# Design review: a minibinder against the putative monooxygenase ycnE

The starting design is a 63-residue minibinder with four helices, set against the putative monooxygenase ycnE from Eubacteriales. All structures and outcomes here are computed, and none has been tested at the bench.

Target sequence: MYGINVIYTMKPGKREEFLAGVTASGAQAAVRREEGCLQYDYFTSVDDPDKLLLLEKWTTRETQKVHMGQPHMALIQEVKDRYAADTILETYDLP

Starting design: GKKISEEELLDILFEGFQEQFPGSSYEDFEEFMDFISDEALEKARKRANEFKSAKSLLAFLYN

Predicted starting complex, target first:
Amino acid sequence: MYGINVIYTMKPGKREEFLAGVTASGAQAAVRREEGCLQYDYFTSVDDPDKLLLLEKWTTRETQKVHMGQPHMALIQEVKDRYAADTILETYDLP
Amino acid sequence: GKKISEEELLDILFEGFQEQFPGSSYEDFEEFMDFISDEALEKARKRANEFKSAKSLLAFLYN
Repeated sequence: MYGINVIYTMKPGKREEFLAGVTASGAQAAVRREEGCLQYDYFTSVDDPDKLLLLEKWTTRETQKVHMGQPHMALIQEVKDRYAADTILETYDLP
Repeated sequence: GKKISEEELLDILFEGFQEQFPGSSYEDFEEFMDFISDEALEKARKRANEFKSAKSLLAFLYN
């Protein structure tokens, strides 16, 4: 199992607009239907109103690579481009 | 900021890839890049100077 944490810093005051944009796009639901998607969830930071975690779990590294190429990911890239300022990536292998 | 060339973008992304995944090869990077859309790369290229590091720019490609 392959895990990814995508840690976003949003443009100031834009976290809720980012989340609304993701929901309106339908892309999160589409990702959850992809082969190999075990988890694709957004979590907000309690202490930093501009910080957001995307938690992803995939059956394999290969299913995660295929995910990045899916057409619906263009909708997420648009929302990210509009509202996200920075990104930190953490990855891990799980049994 | 200044728009970088496609070659400059790939150099920065490879640097970020090696920093994120120590011991990775250029072949590993090319395989990763095969899954990244041209649109995503162009957005990254336009904003490359806004990122704090090569790793941060690479991370922007993940969804």

The binder spans a helical surface and neighbouring strands of the target. On the helical side, its Phe35 lies against target Lys65 and Val66, while its Phe32 and Ile36 meet Met68. Binder helix 3 runs past target Gln77, Glu78 and Asp81, forming salt bridges through Lys43 and Arg47.

On the strand side, binder Gln20, Phe21, Ser56 and Ala59 contact the target between Asp86 and Thr91. The binder's tail, Tyr62 and Asn63, reaches between the two regions.

## 1. N63G

The binder's C-terminal Asn63 becomes glycine. The asparagine touches target Met73, Ile76 and Gln77 and hydrogen-bonds to Lys80, while its backbone bonds to His67.

The variant is a better predicted binder and becomes the running best. Gly63 gives up the side-chain contacts, but its backbone keeps the bond to His67 and adds one to target Tyr40. A small, flexible residue probably lets the chain end settle where its backbone finds better partners.

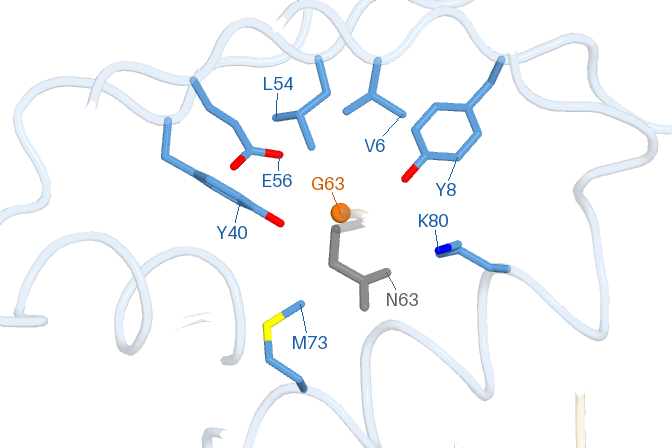
N63G among target Tyr8, Tyr40, Glu56, Met73 and Lys80, with the old side chain in gray, the new residue in orange and target residues in blue. Dashes in these pictures mark polar contacts in a single prediction; the description keeps to bonds found in a majority of the models.

## 2. F35A

Alanine replaces Phe35 in binder helix 2. The ring rests on target Lys65 and Val66, and the backbone hydrogen-bonds to that of Gly69.

Predicted affinity is about the same, and the running best keeps Phe35. Ala35 loses Val66 but retains the Lys65 contact and the backbone bond, suggesting that the phenyl ring adds little in this design.

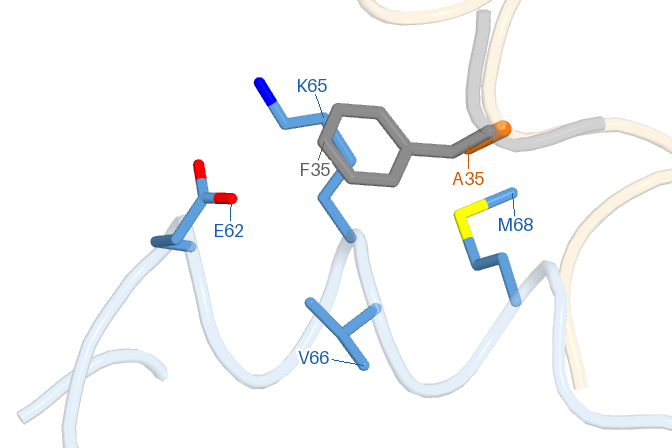
F35A beside target Glu62, Lys65, Val66 and Met68.

## 3. Y62R

Binder Tyr62 is changed to arginine. The tyrosine sits among target Ile4, Gln64, Met68 and Leu89, with a backbone hydrogen bond to Lys80.

The result is a large predicted loss, and the mutation is dropped. The binder can no longer be placed reliably, so there are no new contacts to read. A flexible, charged side chain is probably a poor substitute for a ring in these mostly nonpolar surroundings.

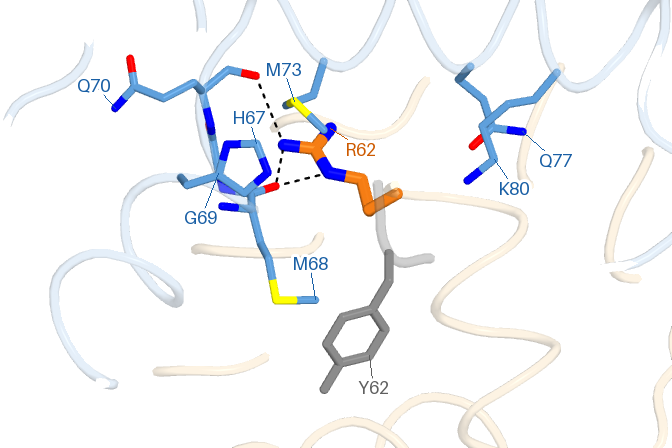
Y62R with target His67, Met68, Met73, Gln77 and Lys80.

## 4. S56F

In binder helix 4, Ser56 hydrogen-bonds to target Asp86. This variant puts phenylalanine there.

It comes out far behind the running best in the prediction and is set aside. No dependable binding arrangement emerges. Phenylalanine's side chain cannot donate a hydrogen bond, so it may leave the Asp86 carboxylate facing a nonpolar ring without a partner.

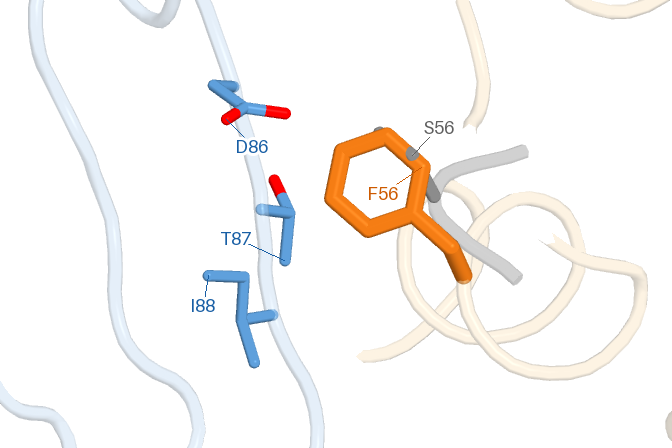
S56F next to target Asp86, Thr87 and Ile88.

## 5. I36Y

Tyrosine replaces Ile36, which lies in the loop after binder helix 2 and contacts target Met68.

Predicted affinity falls sharply, so Ile36 stays. The variant's position on the target is uncertain. Because binder Phe32 and Tyr62 also gather around Met68, one plausible explanation is that the cluster has no room for another large ring.

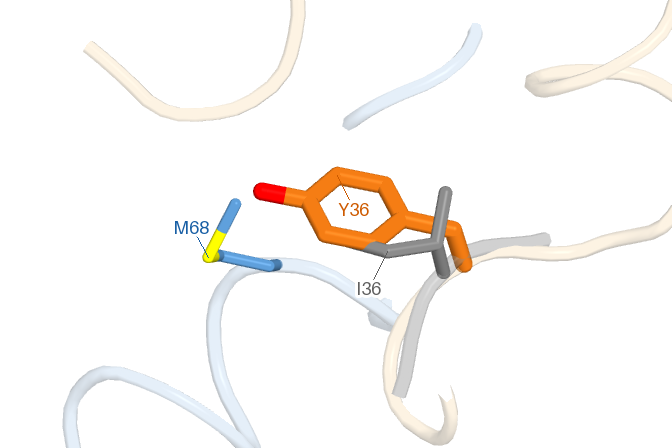
I36Y near target Met68, with the variant superimposed on the earlier design's pose.

## 6. F60E

Phe60 in binder helix 4 becomes glutamate. The phenylalanine leans on target Lys80 and also hydrogen-bonds to it through the backbone.

This variant is a poorer predicted binder and is not kept. Glu60 retains the backbone bond and adds a hydrogen bond to target Gln77, but it loses the packing against Lys80 and brings its negative charge close to Asp81. Binder Arg47 also loses its bond to the backbone of target Ala84 and its proximity to Lys11. Repulsion from Asp81 may contribute to the loss.

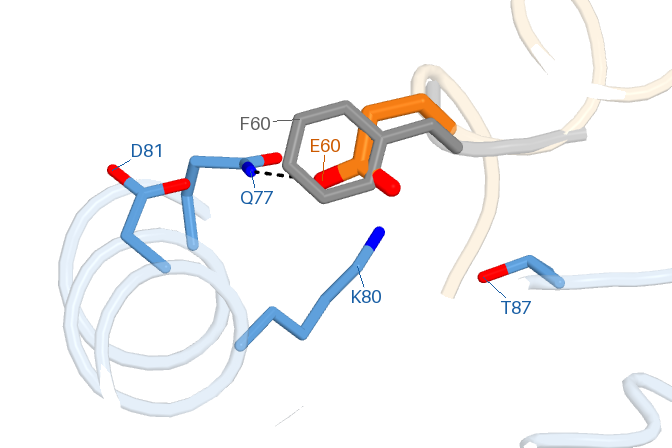
F60E among target Gln77, Lys80, Asp81 and Thr87.

## 7. S56H

Histidine takes the place of binder Ser56, the hydrogen-bond partner of target Asp86.

Predicted affinity rises, and S56H joins N63G in the running best. His56 still hydrogen-bonds to Asp86, and it now also lies against that residue and Ile88. The contrast with phenylalanine suggests that a ring is useful here provided it can satisfy the carboxylate as well.

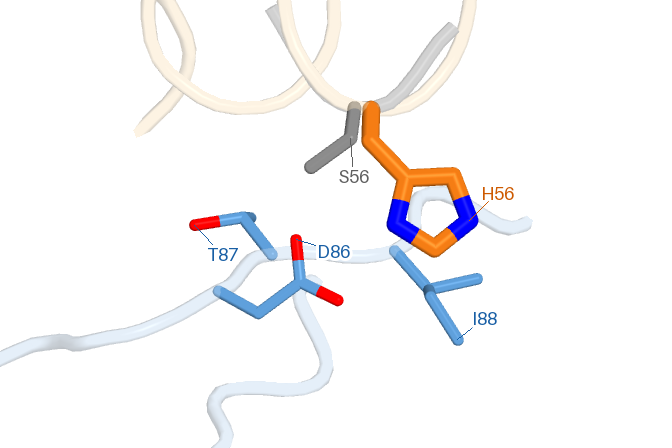
S56H alongside target Asp86, Thr87 and Ile88.

## 8. F17M, F35Y, S37P and E39F

Four binder mutations arrive together: F17M in helix 1, F35Y in helix 2, S37P in the following loop and E39F in helix 3. Phe17 and Ser37 have no persistent contact with the target. Phe35 touches target Lys65 and Val66 and bonds to the Gly69 backbone, while Glu39 only grazes Ala74.

The combination brings a predicted gain, and all four are carried forward. Tyr35 stays against Lys65 and Val66 and reaches target Glu62 with a hydrogen bond, though the backbone bond to Gly69 is gone. Pro37 now rests on Gly69, and Phe39 covers target Met73, Ala74 and Gln77. Met17 remains out of steady contact.

Elsewhere, binder Glu31 regains the salt bridge to target Lys65 that it has in the starting design, again close to the like-charged Glu62. Target Gln77 gains a bond from the backbone of binder Phe60 and loses contact with Lys43. Broader coverage of the target's helical surface is a reasonable explanation, but no single mutation can be credited.

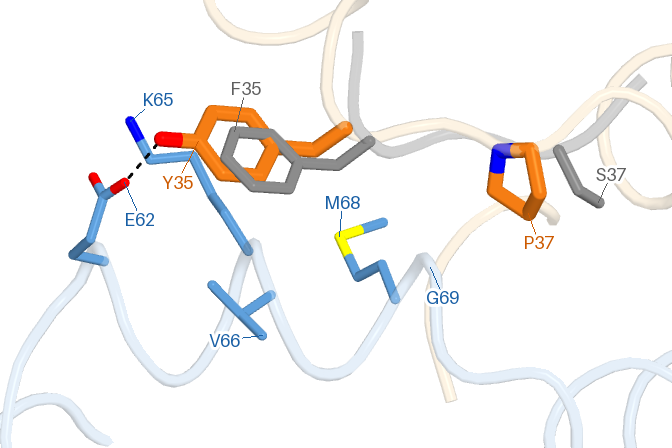
F35Y and S37P with target Glu62, Lys65, Val66, Met68 and Gly69.

## 9. E31D

Glu31 in binder helix 2 is shortened to aspartate. The glutamate forms a salt bridge with target Lys65 while sitting near target Glu62.

The prediction is essentially level, leaving the running best as it is. Asp31 makes no lasting contact with the target. Attraction to Lys65 and repulsion from Glu62 disappear together and may roughly cancel.

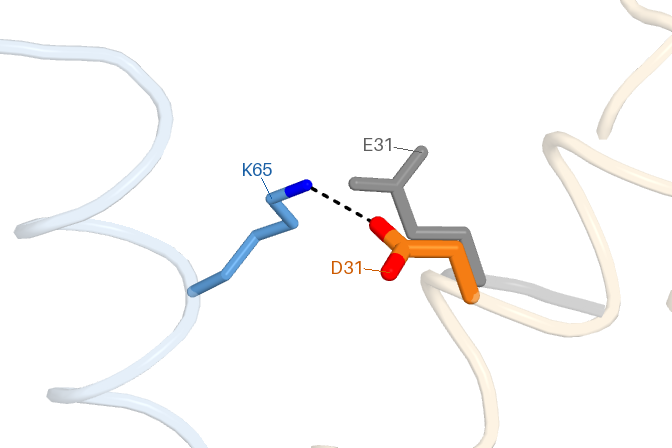
E31D near target Lys65.

## 10. E31Q

Glutamine replaces binder Glu31, keeping its length but removing the charge that lies near target Lys65 and Glu62.

There is no clear predicted gain or loss, and Glu31 is retained. Gln31 does not engage the target consistently, while binder Phe51 picks up a contact with target Asp86. The salt bridge appears to be worth little on balance.

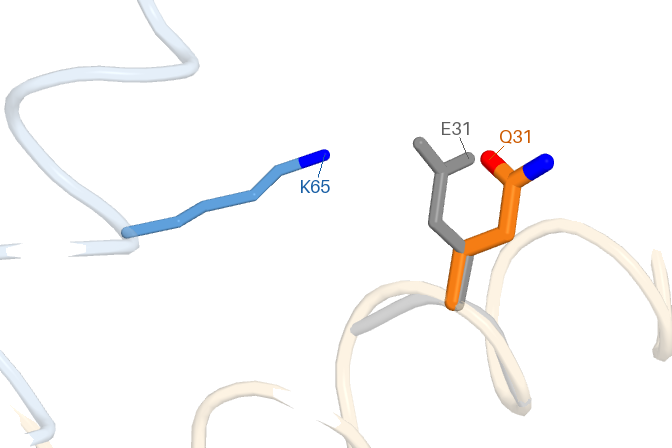
E31Q beside target Lys65.

## 11. I36Y

Binder Ile36, still in contact with target Met68, is changed to tyrosine, this time with Tyr35 and Pro37 as its neighbours.

The variant is far inferior by the score and is discarded. Tyr36 does reach Met68, but other contacts give way: binder Tyr35 no longer lies against target Glu62, Pro37 leaves Gly69, and Arg47 loses its bond to the Asp81 backbone. This pattern suggests that the larger side chain pushes the surrounding loop out of place.

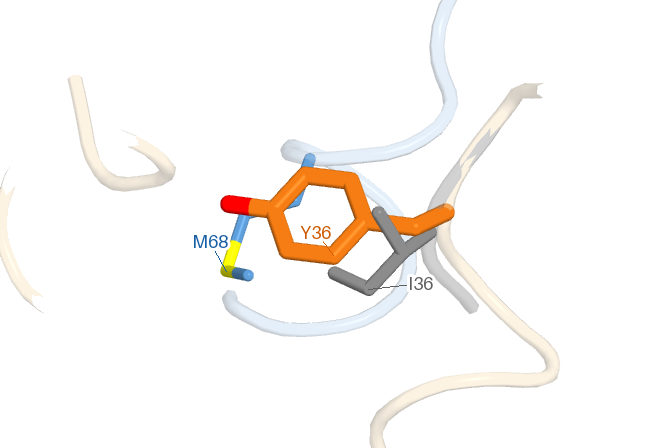
I36Y with target Met68.

## 12. I36V

This mutation turns binder Ile36 into valine, removing a carbon from the side chain that meets target Met68.

Predicted affinity holds roughly steady, and the running best keeps isoleucine. Val36 makes only glancing contact with Met68, and binder Phe51 comes against target Asp86. The position seems to tolerate a slightly smaller aliphatic residue much more readily than a bulky aromatic one.

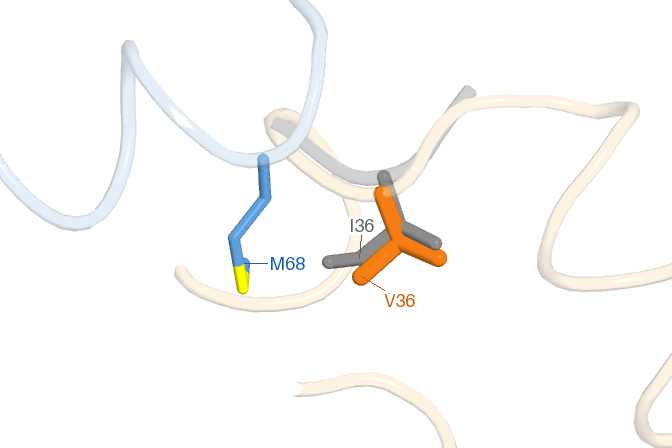
I36V next to target Met68.

## 13. Y62N

Asparagine replaces binder Tyr62, whose ring contacts target Ile4, Gln64, Met68 and Leu89 and whose backbone bonds to Lys80.

The variant is a much poorer predicted binder, so Tyr62 remains. As with arginine, the prediction offers no trustworthy placement. Heavy losses with both a long charged residue and a short neutral one suggest that the tyrosine is an anchor, linking the target's strands to its helical surface.

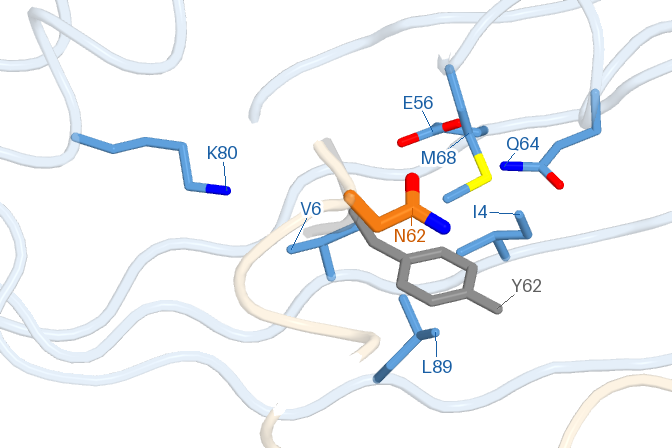
Y62N among target Ile4, Gln64, Met68, Lys80 and Leu89.

## 14. K43S

Lys43 in binder helix 3 becomes serine. The lysine forms salt bridges with target Glu78 and Asp81 and lies against the latter.

The variant comes out ahead in the prediction and becomes the running best. Ser43 hydrogen-bonds to target Gln77 and Asp81 and sits against Gln77. Binder Arg47 switches a hydrogen bond from the backbone of target Asp81 to that of Lys80, and Phe51 gains contact with Asp86. Meanwhile, Gln77 loses its contact with binder Ala40 and its bond to the Phe60 backbone.

A short polar side chain may let helix 3 seat more favorably than a long, mobile lysine does. With several contacts shifting, the gain cannot be assigned to any one of them.

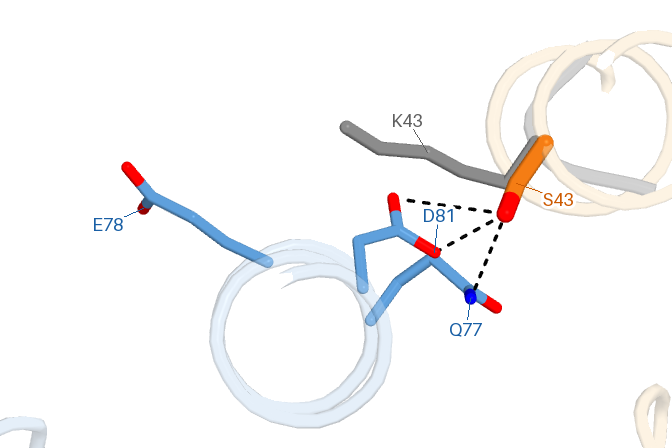
K43S with target Gln77, Glu78 and Asp81.

## 15. F60D

Aspartate replaces binder Phe60, which meets target Lys80 through both its ring and a backbone hydrogen bond.

The variant is about even with the running best by the score and is not adopted. Asp60 keeps the backbone bond, forms a salt bridge with Lys80, and touches and hydrogen-bonds to target Thr87. Binder Arg47, Lys52 and His56 gain contacts with target Asp81, Asp86 and Thr87, respectively. Arg47 also loses its bond to the Lys80 backbone and is no longer near Lys11.

The new polar contacts may make up for the missing ring. Unlike Glu60, Asp60 pairs with Lys80 without crowding Asp81, although the two acids are tested in different backgrounds, so length may not be the whole explanation.

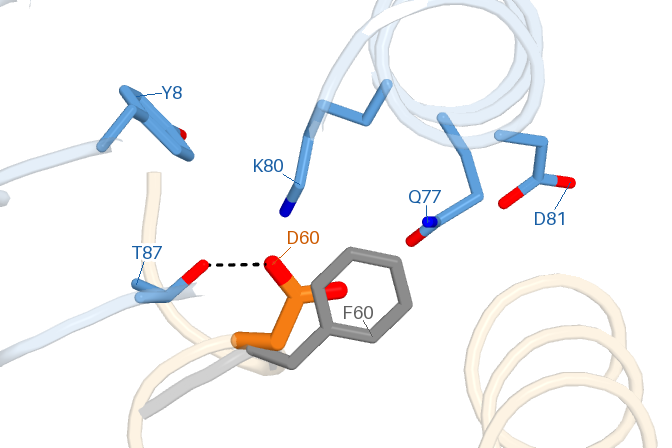
F60D among target Tyr8, Gln77, Lys80, Asp81 and Thr87.

## 16. Y35L

Binder Tyr35 is changed to leucine. The tyrosine lies along target Glu62, Lys65 and Val66 and hydrogen-bonds to Glu62.

Predicted affinity falls, and Tyr35 stays. Leu35 reaches only Lys65, and binder Glu31 loses its salt bridge to that residue. Since removing the phenyl ring in F35A makes little difference, tyrosine's interaction with Glu62 is a likely source of its advantage, though the neighbouring residues also differ between those designs.

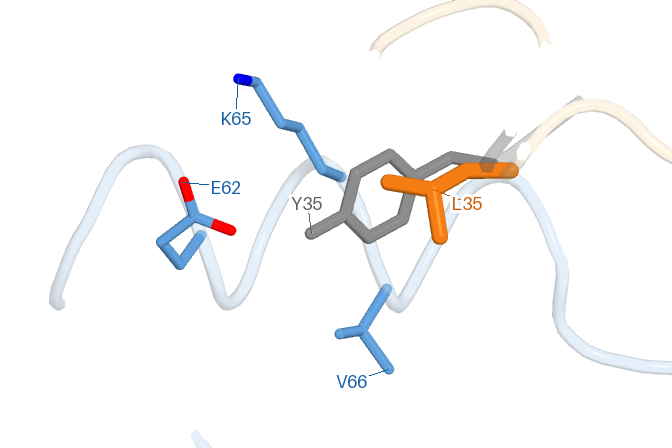
Y35L beside target Glu62, Lys65 and Val66.

## 17. E31Q

Glutamine replaces binder Glu31 in the design that now carries Ser43. The glutamate still pairs with target Lys65 and lies near Glu62.

Predicted binding is about unchanged, and the running best stands. Gln31 again has no stable contact with the target, supporting the view that this position contributes little overall.

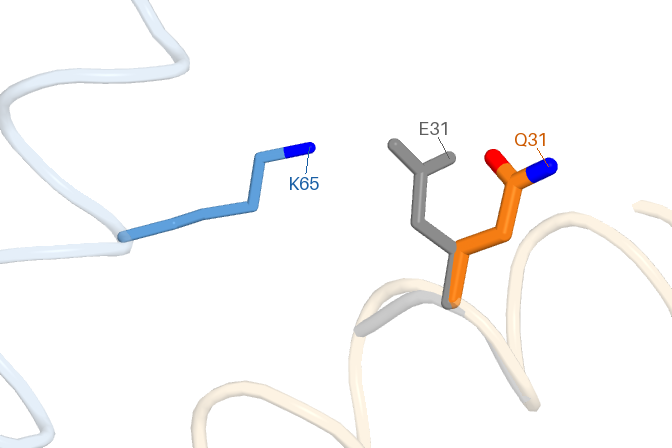
E31Q with target Lys65.

## The best design and what the target favors

The best design is variant 14, which carries F17M, F35Y, S37P, E39F, K43S, S56H and N63G. It is a far better predicted binder than the starting design, and its interface is modelled with confidence.

Final design: GKKISEEELLDILFEGMQEQFPGSSYEDFEEFMDYIPDFALESARKRANEFKSAKHLLAFLYG

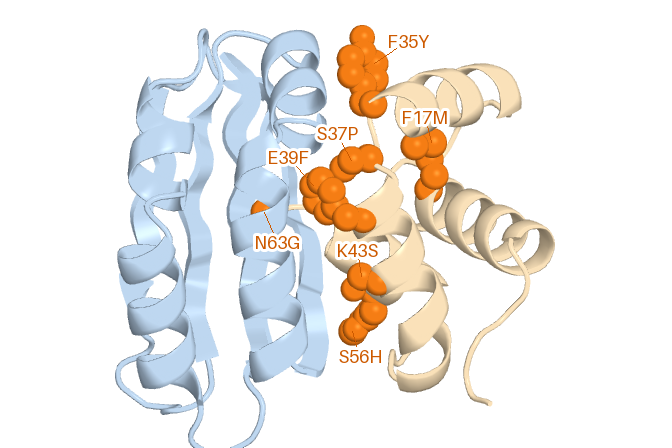
The whole final complex, with the target in pale blue, the binder in pale orange and side chains that differ from the start as orange spheres.

The predictions favor a closely fitted nonpolar cluster around target Met68. Binder position 62 does best with its tyrosine, which also reaches target Ile4 and Leu89, and position 36 suits a compact aliphatic residue, isoleucine or valine. Beside this cluster, tyrosine at 35 is preferred to leucine, probably because it reaches target Glu62. Binder Pro37 and Phe39 extend the covered surface, but are supported only as part of a combined change.

At the polar sites, the predictions favor well-placed hydrogen bonds: glycine at binder position 63 with its backbone toward target Tyr40 and His67, histidine at 56 against Asp86, and serine at 43 against Gln77 and Asp81. Salt bridges from binder positions 31 and 43 appear dispensable, and position 60 accepts phenylalanine or aspartate next to target Lys80. Binder Gln20, Phe21, Phe32, Arg47, Phe51 and Ala59 also line the interface, but their preferences are untested.

The predictions argue most strongly against replacing binder Tyr62 with arginine or asparagine, enlarging position 36 to tyrosine, or presenting a nonpolar ring to target Asp86 from position 56. They also disfavor glutamate at binder position 60, where its charge approaches target Asp81.